A lone tryptophan sits in a short helix of the target, an acetyltransferase from Gammaproteobacteria. Around it, a cysteine, a glutamate, an isoleucine and a phenylalanine help form the site for a 74-residue minibinder. All structures and binding effects described here are computed predictions rather than measurements.

Target sequence: MFLKETRTGDLVDVIDMGSLINPFTRQVDVQYQSGEDLADPVTIDKQNLAFPSGEQLPECWINGYYRFKQG

Starting binder, the first lead: SASLKDLLELKRLQKLAIRAYKKIGVTVTFEYYPKEDEVDFTFKNENGETAAYEKPIPIRTIISWLRLIVAAYQ

Co-folded model of the target and the binder:
């Protein structure tokens, strides 16, 4: 699954989908897709990821402790 | 104003999402509130830790999230 790093706009490929969807995990292993060279996988924070369209990831993938301060 | 189609979709997606999360050791539970058209969405891992939203989530938002989870675990 390709995602975008929101700070840089770089595309990444998610290595482990289980970590991506798990609300108890803050980080996920990815491979950067900039250029034609195969980069080594790195672990990054899910909070810094979005869909390639720019849409935010579901909160249940980032943090299961989501809270509304107002009703 | 949940339609019958939305409710059937929710029930189908819940079943698939429960199976997907079980593969990674996470139990997910849902409770639907028909008057508000909202769902409680709770997670529990193998260590007994729980994660839940403080308030129920609108049904259409849950359907959107469940579709993404199911697609991720095809």
């Amino acid at each position: 699954m390709f995602l975008k790093e929101t700070r840089t706009g770089d595309l990444v490929d998610v290595i482990d989908m289980g970590s991506l969807i798990n609300p108890f995990t803050r980080q996920v292993d990815v491979q950067y897709q900039s250029g034609e060279d195969l980069a080594d996988p790195v672990t990054i924070d899910k909070q810094n990821l979005a869909f390639p369209s720019g849409e935010q990831l579901p909160e249940c993938w980032i943090n299961g402790y989501y809270r509304f301060k107002q009703g | 104003s949940a339609s019958l189609k939305d409710l059937l979709e929710l029930k189908r997606l819940q079943k698939l999402a429960i199976r997907a999360y079980k593969k990674i050791g996470v139990t997910v539970t849902f409770e639907y509130y028909p008057k508000e058209d909202e769902v409680d969405f709770t997670f529990k891992n193998e260590n007994g830790e729980t994660a839940a939203y403080e308030k129920p989530i609108p049904i259409r938002t849950i359907i959107s999230w469940l579709r993404l989870i199911v697609a991720a675990y095809q």

Binder V26 rests against target F24, while binder A52 shares a backbone hydrogen bond with target G64. Does pairing V26→F with A52→F help or harm binding? It harms predicted binding, and the starting design stays. The variant cannot be placed reliably on the target. Two added rings may crowd these strands, but neither edit can be blamed alone.

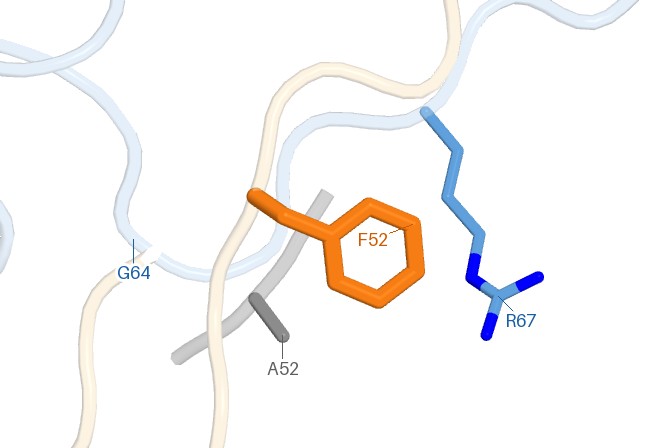
Binder edit A52→F, with the old side chain gray, the new one orange, and target G64 and R67 blue. The close-ups each come from a single predicted structure, whose polar contacts are dashed; the text goes by what most predictions agree on, which may be fewer bonds.

Binder A20, in the first helix, has no steady target contact, while loop residue Y53 lies against target E59 and C60 and hydrogen-bonds to the C60 backbone. Is a variant with A20→I and Y53→L at least as good as the current lead? Yes, it is predicted to surpass it, and both edits are kept. I20 grazes target I21, and L53 stays on C60 without the hydrogen bond. Leucine may fit this spot more comfortably, though the two edits' effects cannot be separated.

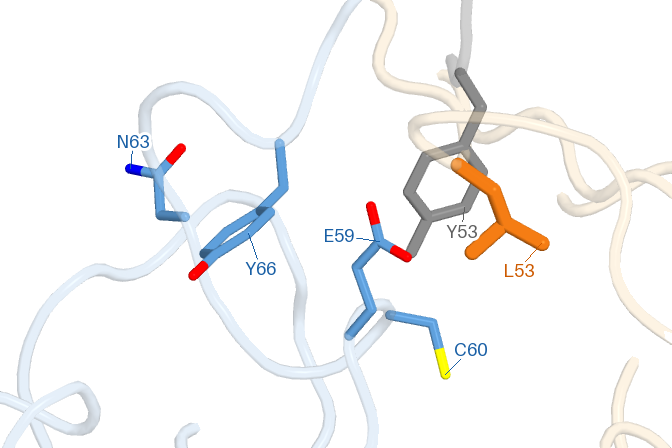
Binder edit Y53→L beside target E59, C60, N63 and Y66.

On the binder's second strand, N45 touches target F24. Is N45→D likely to reinforce the interaction? No, the prediction leaves it about as is, and the edit is set aside. Aspartate also touches F24, suggesting that its similar shape matters more here than its charge.

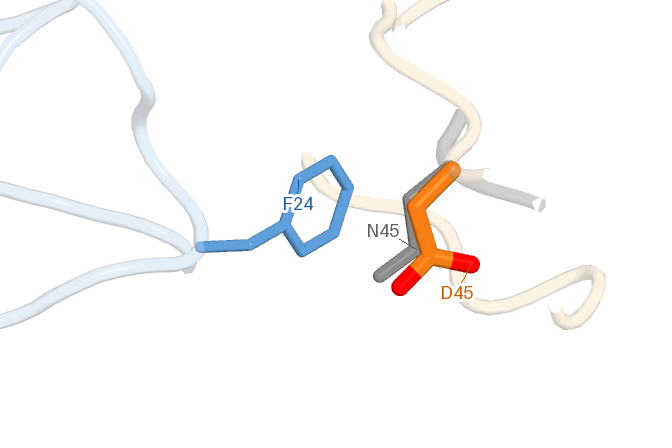
Binder edit N45→D beside target F24.

In the binder's second helix, I69 presses against target I21 and the tryptophan, W61. Would I69→T make it bind any differently from the current lead? Yes, more strongly in the model, so the edit carries forward. T69 still meets I21 and now hydrogen-bonds to W61, while binder A72 gains contact with target M1 and W61. Tryptophan's largely nonpolar ring carries an NH group, which threonine's hydroxyl probably satisfies.

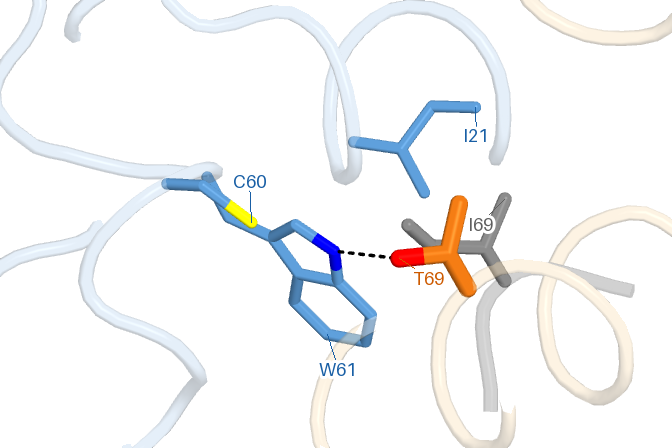
Binder edit I69→T with target I21, C60 and W61.

Binder A51, on the third strand, touches target F24. In which direction does A51→K push binding? Nowhere much, by prediction, and alanine stays. Lysine keeps F24, reaches target N63 and hydrogen-bonds to the backbone of target P23. The cost of restraining a long, flexible side chain may cancel these gains.

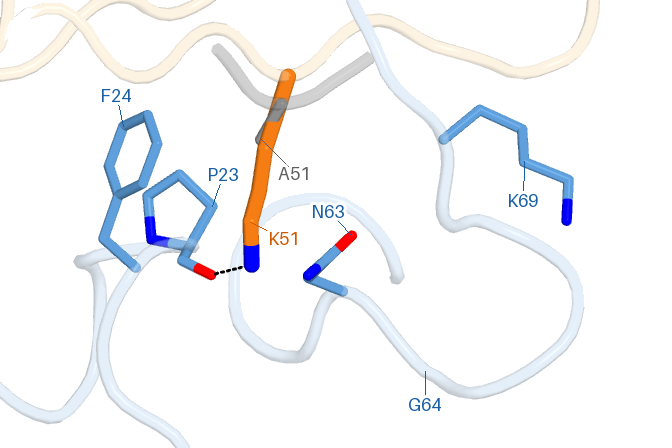
Binder edit A51→K near target P23, F24, N63 and G64.

Binder I24, in the first helix, nestles against target G18, I21 and N22. With I24→S, would the binder hold on more firmly? No, its predicted hold is weaker, and the edit is dropped. Serine only brushes G18 and N22 and loses I21, so this patch seems to need a larger nonpolar side chain.

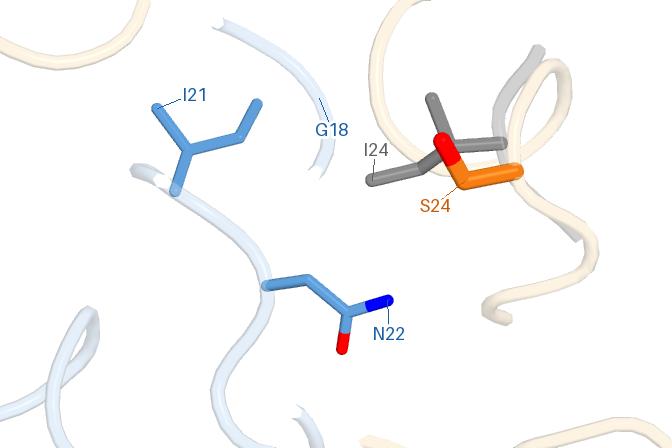
Binder edit I24→S facing target G18, I21 and N22.

Binder loop residue K55 just reaches target K69. Does K55→D help or harm? Neither, really: computed binding is about level, and the current lead stands. Although opposite in charge to K69, the aspartate finds no lasting partner, which suggests the position is peripheral.

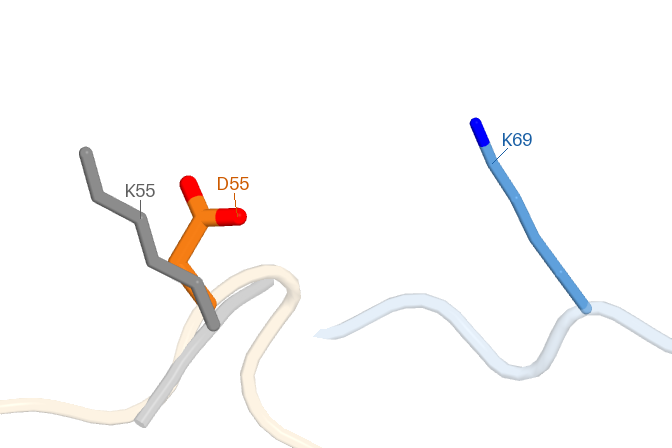
Binder edit K55→D near target K69.

Binder Y21, in the first helix, leans on target I21 and hydrogen-bonds to its backbone, while binder K55 skims target K69. Does a variant with Y21→Q and K55→S at least match the current lead? No, it is predicted to fall far short and is discarded. No trustworthy bound arrangement emerges. Since position 55 tolerates aspartate, losing the tyrosine's ring and hydroxyl is the likelier cause, though this trial does not isolate it.

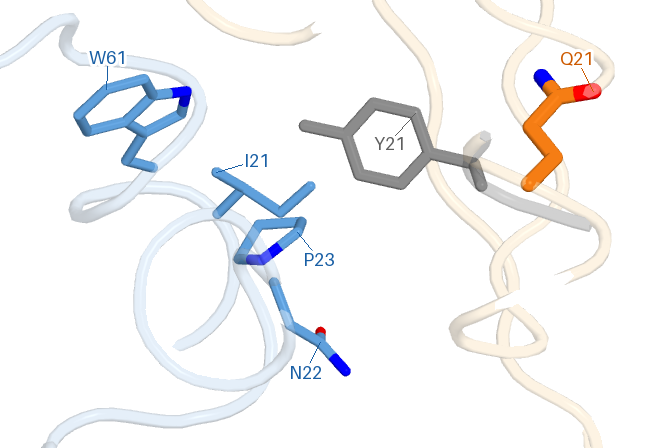
Binder edit Y21→Q with target I21, N22, P23 and W61.

Binder I20 makes only glancing contact with target I21. Is I20→W likely to reinforce the interaction? No, it is expected to undermine it severely, so isoleucine remains. The new tryptophan has no steady target contact; elsewhere, binder A72 loses target M1 and binder A52 gains a backbone hydrogen bond with target R67. These shifts do not explain so large a drop, though the bulky ring might disturb how the helix sits.

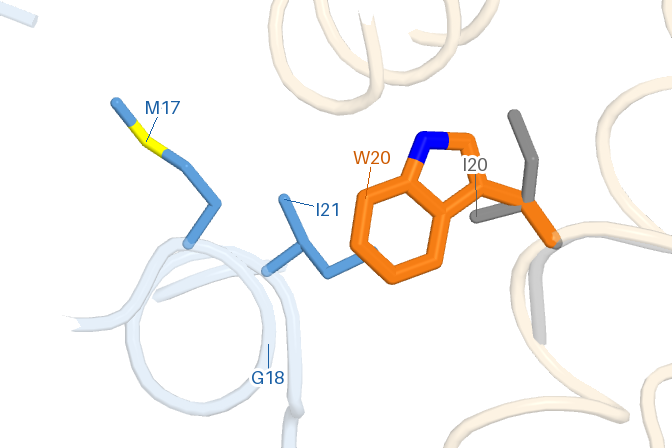
Binder edit I20→W near target M17, G18 and I21.

In the current lead, binder L53 rests on target E59, and its backbone hydrogen-bonds to target K69. Would L53→H bind any differently? No, essentially no differently in the model, and leucine is retained. Histidine hydrogen-bonds to E59 instead, apparently an even trade for the old contacts.

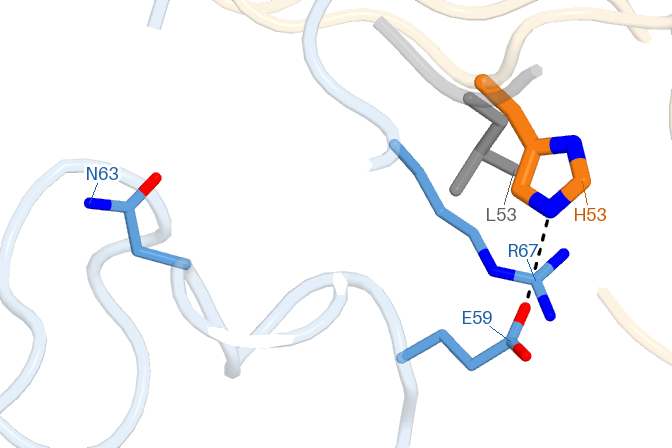
Binder edit L53→H with target E59, N63 and R67.

On the binder's second strand, F41 touches target C60, and F43 spans target P23, F24 and C60. Which way do F41→A and F43→I together push binding? Downward, by prediction, so both phenylalanines stay. A41 makes no steady contact, and I43 reaches only P23 and F24. Uncovering the fairly nonpolar C60 probably accounts for the loss, with each edit's share unknown.

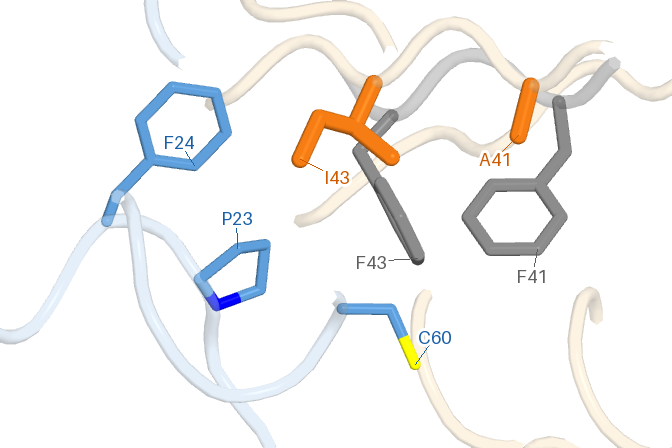
Binder edits F41→A and F43→I with target P23, F24 and C60.

Binder I57 sits in a loop with no regular partner on the target. Would I57→R give a firmer hold? Yes, the modelled hold is firmer, and this variant becomes the current lead. R57 forms a salt bridge with target E59. Nearby, binder L53 regains target C60, and the backbone of binder E54 hydrogen-bonds to E59. The two glutamates now lie close, but arginine's positive charge plausibly offsets their repulsion while anchoring the loop.

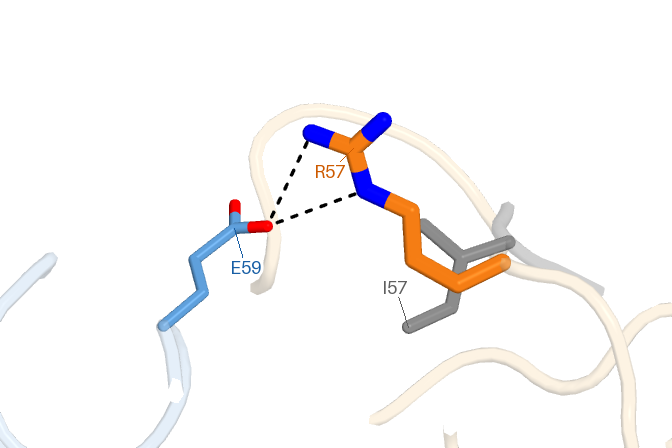
Binder edit I57→R beside target E59.

Binder K55 now lightly brushes target R67. Does K55→R help or harm binding? Neither, according to the prediction, and lysine stays. Arginine holds no steady contact, and a backbone hydrogen bond between binder A52 and target Y65 disappears at no evident cost. Position 55 again looks peripheral.

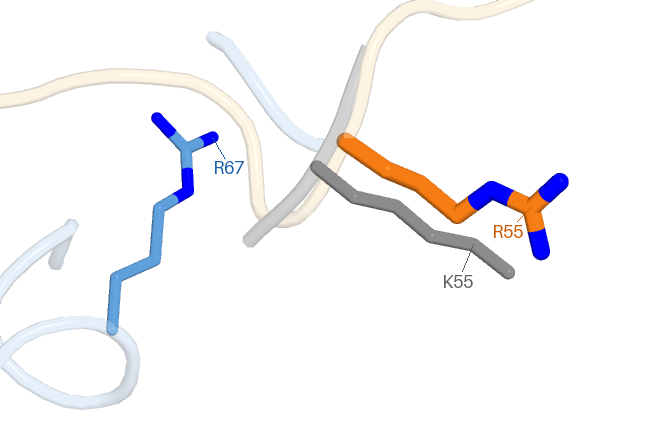
Binder edit K55→R near target R67.

Binder T69 touches target I21 and W61 and hydrogen-bonds to the latter. Does T69→V clear the bar set by the current lead? No, its predicted binding falls short, and threonine is kept. Valine touches W61 but loses I21 and the hydrogen bond. Because it is nearly threonine's shape, with a methyl replacing the hydroxyl, the comparison points to the hydroxyl as the useful feature.

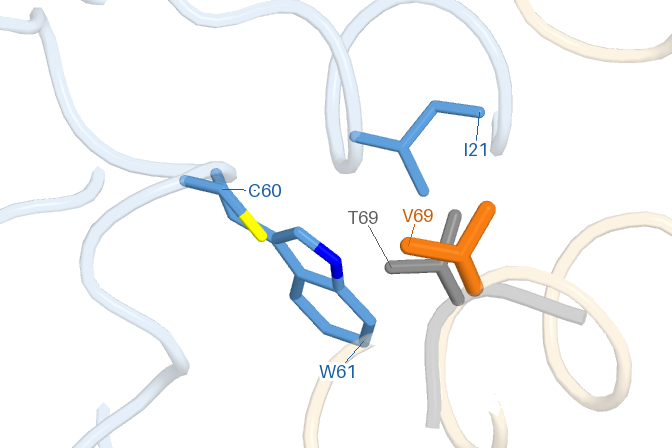
Binder edit T69→V with target I21, C60 and W61.

From the same threonine, with its contacts to target I21 and W61, is the reversal T69→I likely to reinforce the interaction? No, it is predicted to weaken it greatly and is not adopted. Isoleucine touches only W61, with no hydrogen bond. It lacks the hydroxyl, as valine does, and its extra bulk may worsen the fit.

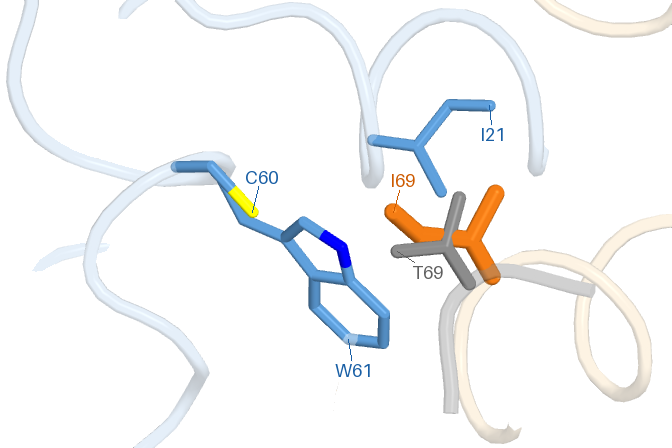
Binder edit T69→I with target I21, C60 and W61.

Binder R57 pairs its charge with target E59. Would R57→P leave the binder binding any differently? Yes, more weakly in the model, so arginine remains. Proline has no steady target contact, binder L53 loses target C60 and its backbone bond to target R67, and binder E54 loses its backbone bond to E59. The salt bridge probably helps position the whole loop, although proline's rigidity could also reshape it.

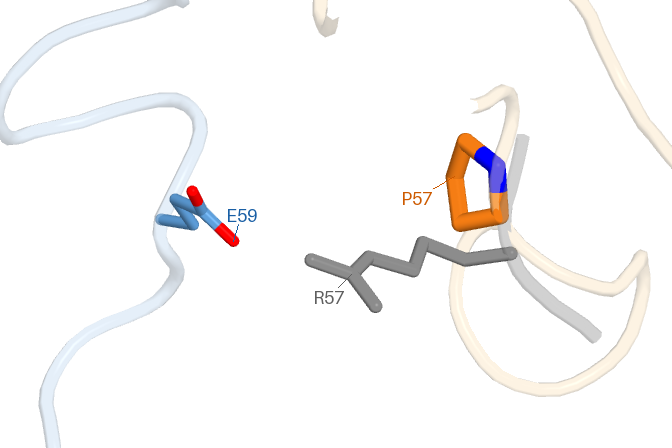
Binder edit R57→P beside target E59.

The best design overall carries A20→I, Y53→L, I57→R and I69→T. Its interface is modelled with confidence, and its predicted binding is far better than the starting binder's.

Final sequence: SASLKDLLELKRLQKLAIRIYKKIGVTVTFEYYPKEDEVDFTFKNENGETAALEKPRPIRTIISWLRLTVAAYQ

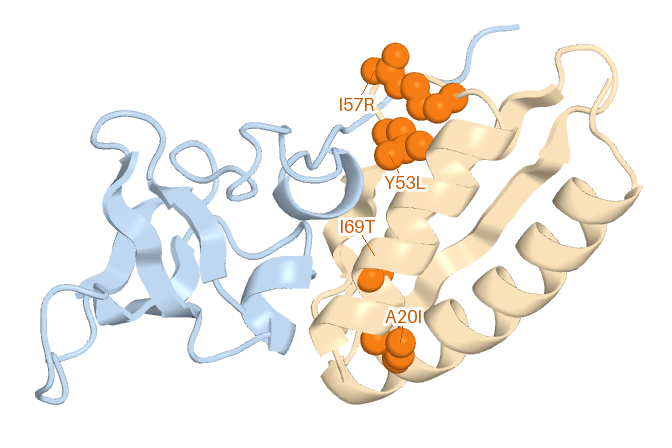
The whole final complex, with the target pale blue, the binder pale orange, and side chains that differ from the start as orange spheres.

Against this target, the predictions favor broad nonpolar coverage with a few well-placed polar groups. On the binder, that means Y21 and a sizeable nonpolar residue at 24 against target I21, and aromatic rings at 41 and 43 over target P23, F24 and C60. Binder W65, L68, A72 and Y73 extend this surface, though no trial varies them. The clearest polar preferences are a small hydroxyl-bearing residue at binder position 69 for target W61 and an arginine at 57 for target E59.

Binder position 53 accepts leucine or histidine, and 45, 51 and 55 tolerate the single edits tried. The predictions disfavor tryptophan at 20, paired phenylalanines at 26 and 52, shrinking the nonpolar anchors, a purely nonpolar side chain at 69, and proline at 57.